A tryptophan in a loop of the target marks one edge of this binding site, which it shares with several tyrosines and a stretch rich in glycine and proline. The target is a pyrroline-5-carboxylate reductase catalytic N-terminal domain-containing protein from Actinomycetes, and the binder is a 79-residue helical minibinder. All structures and binding outcomes here are computed, and none is measured.

Target sequence: MTTLGLIGSGYIGGTLARLAVDAGYDAVLSNSRGPETLRDLVDELGPRARAATPLEAAQAGDLVVVSVPLKAYTAVPPEPLAGKVVLDTNNYYPQRDGQIAELDSGATTSSELLQRHLPQARVVKVFNNIHYRHLRTLPRPAGAADRSALPIAGDDADAKAAATRFLDQIGYDAVDVGALADGRRYEPGTPAYGVIYSADPTDWEHEAPAGSEKVRQALAAADSAA

Starting binder: MDEEEREEAVENFFYDIFFTLDMLIAANDNDELFDKFIKQLARAIVEEFGNDEVIKKQFEEAVEYYRKRYDKVRRRRRR

In silico complex, binder last:
Amino acid sequence: MTTLGLIGSGYIGGTLARLAVDAGYDAVLSNSRGPETLRDLVDELGPRARAATPLEAAQAGDLVVVSVPLKAYTAVPPEPLAGKVVLDTNNYYPQRDGQIAELDSGATTSSELLQRHLPQARVVKVFNNIHYRHLRTLPRPAGAADRSALPIAGDDADAKAAATRFLDQIGYDAVDVGALADGRRYEPGTPAYGVIYSADPTDWEHEAPAGSEKVRQALAAADSAA
Amino acid sequence: MDEEEREEAVENFFYDIFFTLDMLIAANDNDELFDKFIKQLARAIVEEFGNDEVIKKQFEEAVEYYRKRYDKVRRRRRR
């Protein structure tokens, strides 16, 4: 039995908890306000889910999702994440997060900032480029012709293999984009961001499957536009 | 709505705004569609949060940022 720890339980974190529970994971959910604020979500998810502190979620998880706003990334506890695979779902929004000079200049990426904060974790960027409603509705069984893929980036091959297995269990294929720095290829505003999973770019009610080839084509288009 | 619930609602609402605006920049060069969506968002903010001046300022700053990015893409295509 595998446990998914969640540091952050908003739209993406809550959706991943649901998908993980449906796939047979135990889920340990947390946020910055306290476990009592998650009672309704945990009740909805059922007996495989429980609320905890961020420290407890990090300690309990075999894999750990980070889905806090980027401005809060230094609050993610480093020690319990040593040696663990960390799935970074975040994006940089200067209007929300404040100006971060290294990100504005392109000298680094948001996931690399998290990796610096968690030097003993194995960070994989994933889930940042899909709207949470589409993340919920696009899963398909392994082998389905219309199964969608998600890009992953990370510096540790075994961590990317673990992320790939998690994606497969929740209903997605993975496209290995390369090193953690290569996660910039599917950041907000790139051709690989959101639009490939949307039937209508102004209507989040309608999803469209995007298989590995469509994801690779979008990533290639991002390189040309840069 | 208590202060913590309001802050969560604000963060969730801006998630949808940022995601949609980033996608429109990536996928769409139709000026009318971009402007129409901005007006829809402005109405949705008033419906959800009323005339809260902090939220209004956050929205206006976000629109200004995304308008500049969108105009930059538009100018490159027209030249």

Binder helix 1 makes most of the starting interface, with F19 lying against target N129, I130, H131, Y193 and G194. Each mutant is built on and compared with the parent, the best design up to that point.

The first substitution, A26->E, replaces a helix 1 alanine that rests on target G189. The mutant scores level with the parent. Glutamate extends the contact to target T190 and P191, but the cost of placing a charge against this loop may offset the added surface.

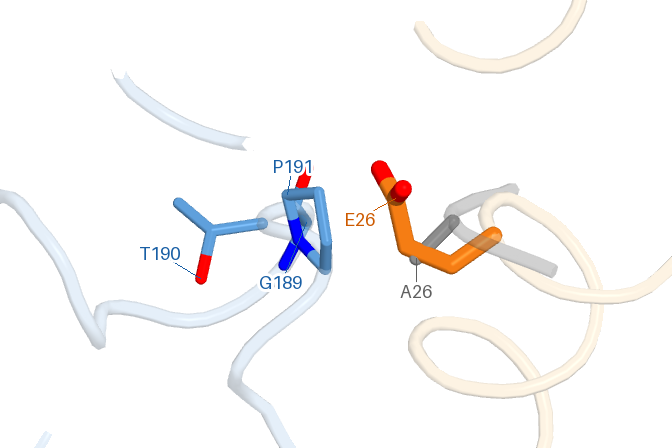
A26->E beside target G189, T190 and P191, with the old side chain gray, the new one orange and target residues blue. Only one of the repeated predictions is pictured each time, with dashes for its possible hydrogen bonds; the text counts only contacts that most of the models share.

E4->I + R76->M changes a glutamate lying against target R33 and an arginine that grazes target A225. The predicted stability of the complex is about the same. I4 only brushes R33 and M76 has no lasting contact, while binder E11 forms a salt bridge with R33, perhaps compensating.

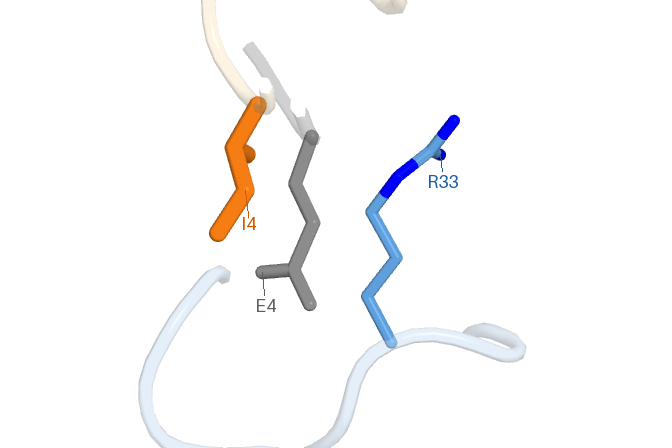
E4->I with target R33.

In helix 3, A62->L enlarges a residue that just reaches target Q95. This mutant ties with the parent. Leucine does pack against Q95, and binder I25 meets target G189, yet these contacts bring no evident benefit.

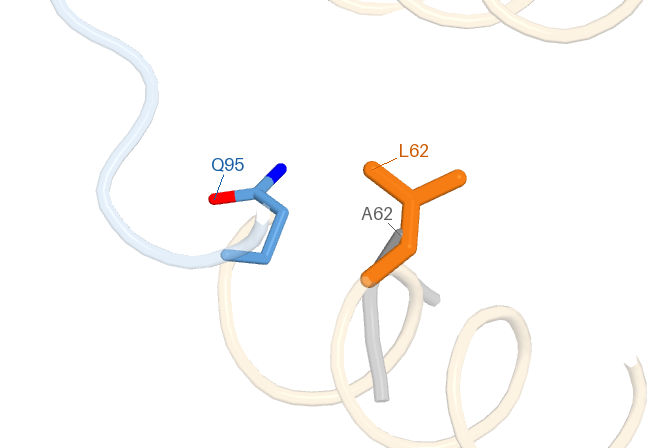
A62->L with target Q95.

Binder Y15 sits against target Y11, H131 and Y132 and hydrogen bonds to the Y132 backbone. Y15->F removes its hydroxyl, and the prediction hardly moves. The ring now lies against target Y11 and Y93, which suggests that the hydrogen bond is dispensable.

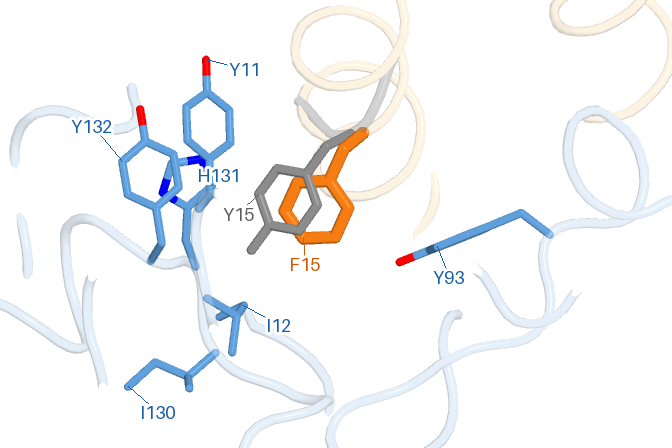
Y15->F among target Y11, Y93, H131 and Y132.

Y15->R + M23->V alters the same tyrosine along with a methionine that covers target G194, V195 and P201. The pair is predicted to destabilize the complex, and the binder can no longer be placed with confidence. Arginine may sit poorly near target R96, or valine may be too short to cover the loop, but the two effects cannot be separated.

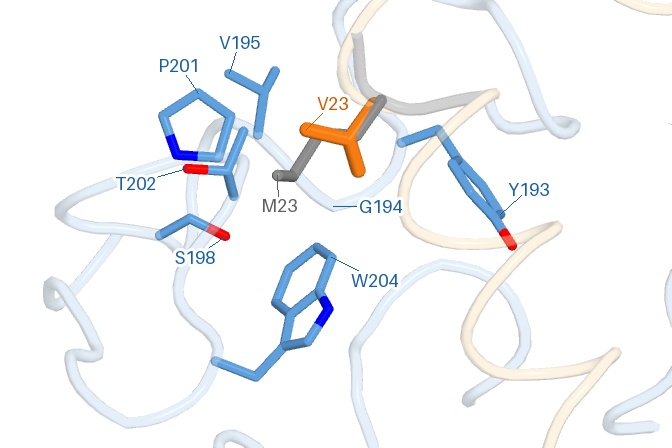
M23->V near target G194, V195 and P201.

Y15->W puts a larger ring where tyrosine meets target Y11, H131 and Y132. It scores much like the parent. Tryptophan keeps those neighbors without the backbone hydrogen bond, so extra aromatic area seems to offer little.

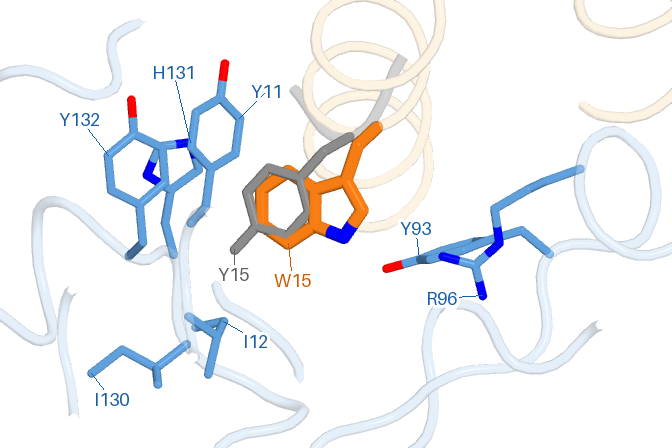
Y15->W among target Y11, H131 and Y132.

A62->K brings a long, charged side chain to the alanine at the fringe of target Q95. The mutant scores below the parent and yields no reliable binding geometry. Since leucine is tolerated, charge is a likelier cause than bulk, possibly through repulsion from target R96.

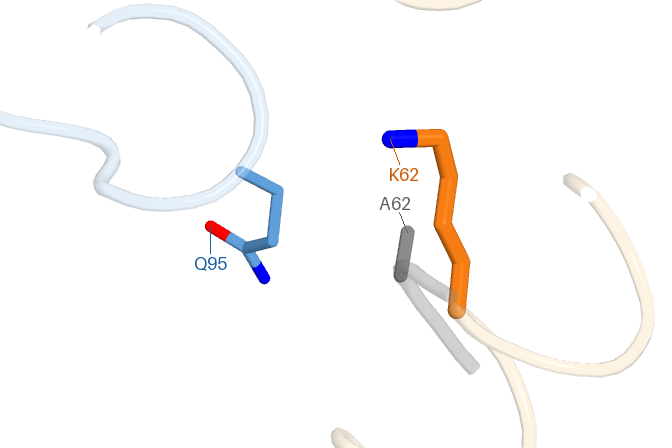
A62->K with target Q95.

M23->I introduces a branched side chain over target G194, V195 and P201. The outcome is essentially unchanged. Isoleucine preserves the packing, apparently serving as an equivalent hydrophobic cover, and binder R76 gains a hydrogen bond to the backbone of target A225.

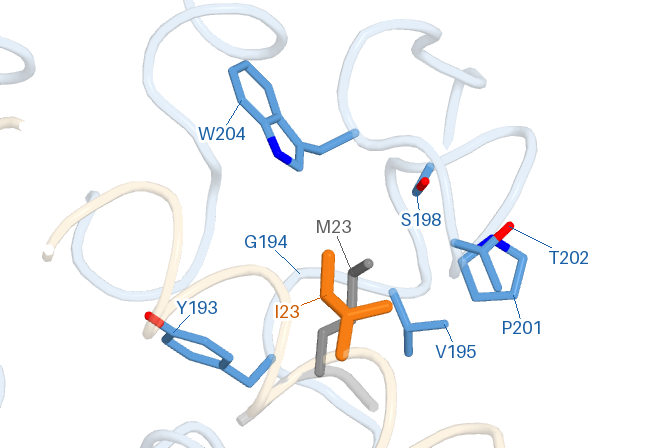
M23->I near target G194, V195 and P201.

D22->H + L33->N replaces an aspartate against target P188 and Y193 and a helix 2 leucine against target T202. Together they leave predicted stability where it was. Histidine additionally reaches target Y93 and G189, N33 loses touch with the target, and binder Y66 meets target Q95. Gains and losses may cancel.

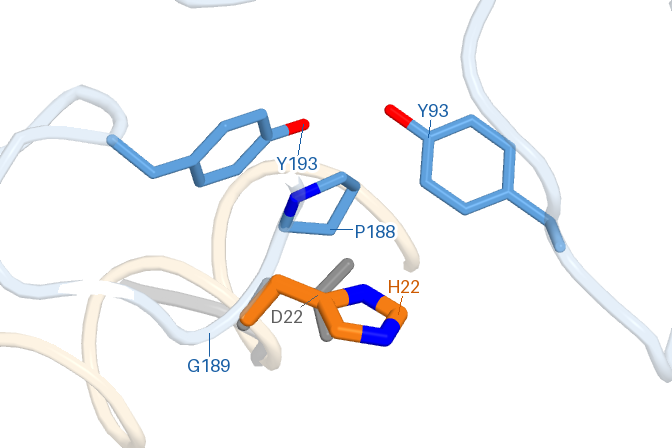
D22->H among target Y93, P188, G189 and Y193.

V46->K changes a helix 2 residue with no persistent target contact. The mutant is on a par with the parent. Lysine also stays clear of the target, which probably explains why this charge is tolerated.

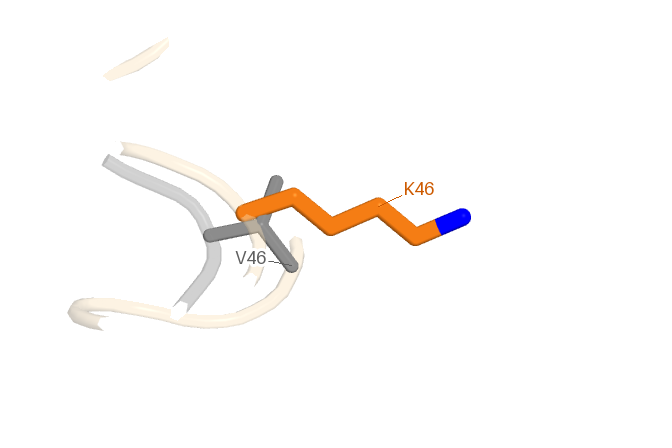
V46->K, with no target residue close enough to draw.

Binder L24 lightly touches target T202, and L24->F makes it aromatic. The substitution is neutral in the prediction. The ring finds no stable contact, and the one it gives up is marginal.

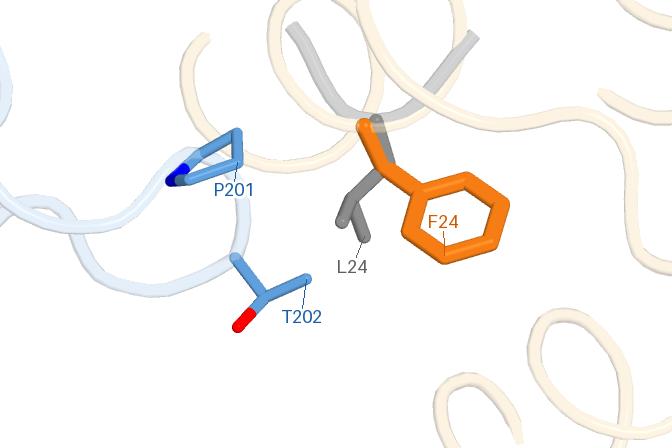
L24->F near target P201 and T202.

D22->A trims the aspartate that lies against target P188 and Y193. The mutant scores neither above nor below the parent. Alanine retains those neighbors, while binder I25 and A62 settle against target G189 and Q95, respectively. The carboxylate thus appears unnecessary. The parent is still the starting design.

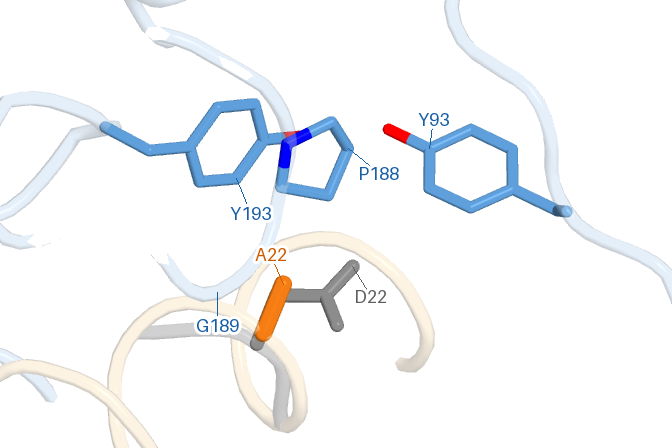
D22->A among target Y93, P188, G189 and Y193.

A62->V gives a compact, branched side chain to the position that skims target Q95. It is predicted to stabilize the complex and becomes the parent. Valine packs against Q95, plausibly filling a small gap. Leucine reaches Q95 too without benefit, so shape may matter, although the contacts do not distinguish them.

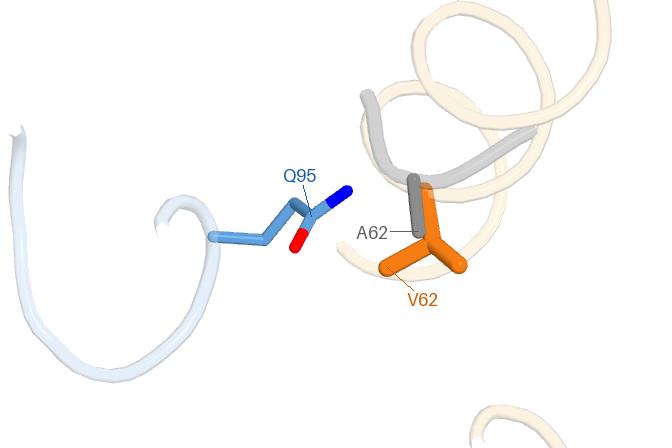
A62->V with target Q95.

One helical turn away, Q58->Y replaces a glutamine that makes no sustained contact. This mutant scores above the V62 parent and is carried forward. Tyrosine lies against target Q95 and hydrogen bonds to its backbone. Its length and polar tip probably let it bridge to a segment that glutamine does not hold.

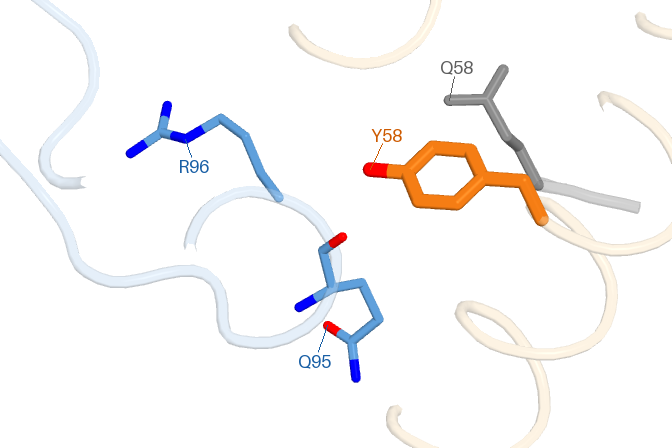
Q58->Y near target Q95 and R96.

Y15->T removes the ring that contacts target Y11, H131 and Y132, along with its hydrogen bond. The predicted complex is more stable, and T15 is kept. Threonine packs on target Y93. Relative to the parent, binder E11 gains contact with target R96, F19 with N129, and T20 a hydrogen bond to W204, while binder A27 leaves target P201. These scattered changes suggest that a small residue lets helix 1 settle differently, as the aromatic replacements may not.

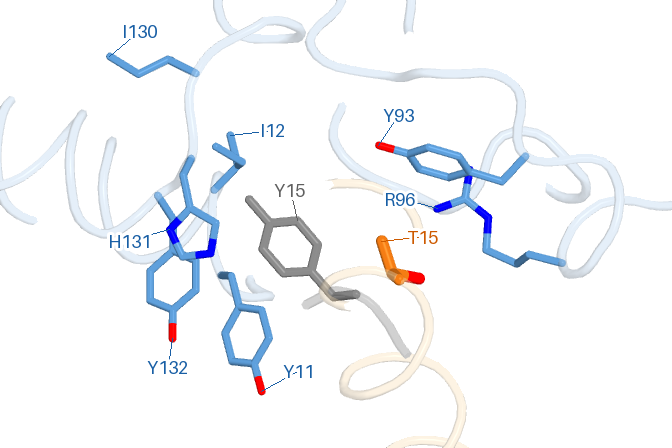
Y15->T among target Y11, Y93, R96, H131 and Y132.

F18->M + T20->L replaces a phenylalanine now against target Y93, Q95 and R96 and a threonine that packs on and hydrogen bonds to target W204. The double mutant scores above the parent and succeeds it. Methionine keeps the ring's neighbors, and leucine trades the hydrogen bond for packing on both H131 and W204. Binder D16 gains contact with target Y11, L41 with W204, and R69 a hydrogen bond to the P188 backbone, while binder A26 leaves target T190. A flexible fit at 18 or nonpolar cover at 20 could be responsible, but neither is tested alone.

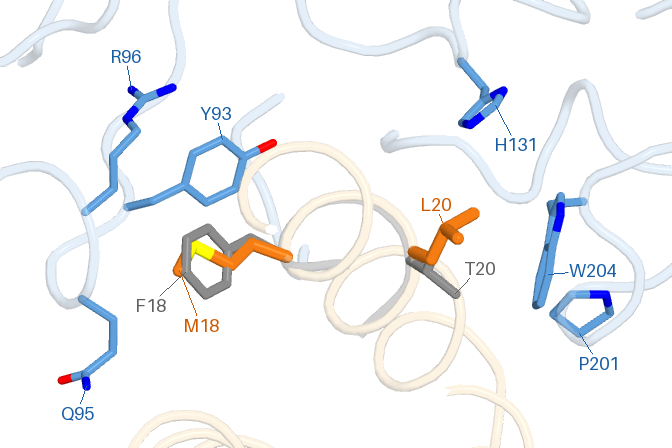
F18->M + T20->L with target Y93, Q95, R96, H131 and W204.

A44->G removes a methyl group from a helix 2 position with no regular target contact. The mutant roughly matches the parent and is not retained. Glycine makes no contact either, and elsewhere binder Y58 gains packing on target Q95 as L41 loses W204, possibly an even exchange.

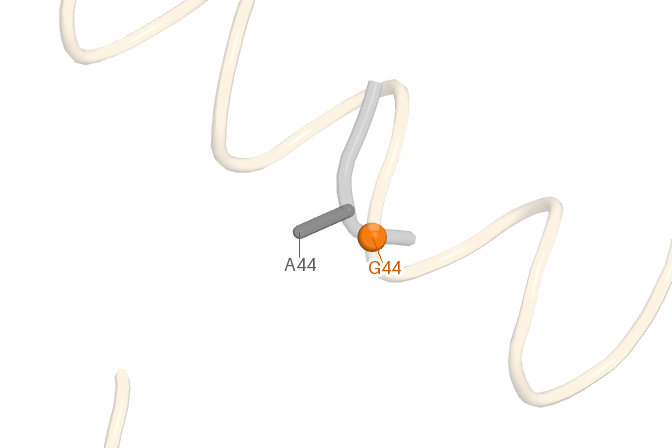
A44->G, with no target residue close enough to draw.

The best design carries Y15->T + F18->M + T20->L + Q58->Y + A62->V. It scores far above the starting binder, and its interface is predicted with confidence.

Final binder: MDEEEREEAVENFFTDIMFLLDMLIAANDNDELFDKFIKQLARAIVEEFGNDEVIKKYFEEVVEYYRKRYDKVRRRRRR

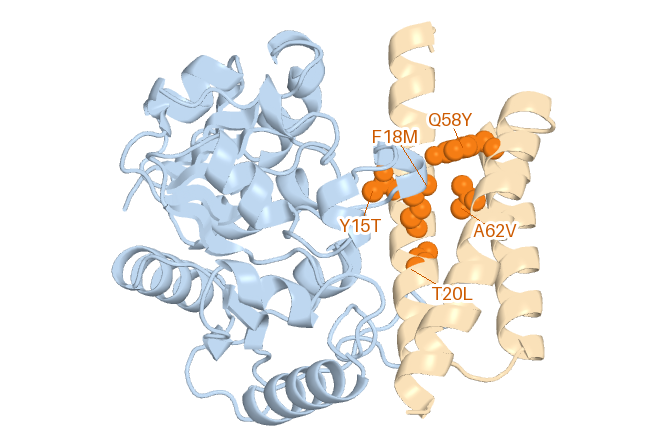
The whole final complex, with the target pale blue, the binder pale orange and side chains that differ from the start as orange spheres.

The predictions favor a largely nonpolar center on binder helix 1. F19, never varied, lies against target N129 to H131, Y193 and G194, and methionine or isoleucine at 23 covers G194, V195 and P201. Threonine is preferred to an aromatic ring at 15, beside target Y93. M18 and L20 are favored as a pair, the first against target Y93, Q95 and R96 and the second against H131 and W204, with binder F37 and L41 also meeting that tryptophan.

From helix 3, the predictions favor valine at 62 against target Q95 and tyrosine at 58 to reach its backbone. Polar contacts accompany this packing in the final model, including binder E8 with target R33, E11 with K71, D16 with H131 and R69 with the P188 backbone. Lysine at 62 and the combination of R15 with V23 are best avoided, while the changes tried at 22, 24, 26, 44 and 46 offer no predicted gain.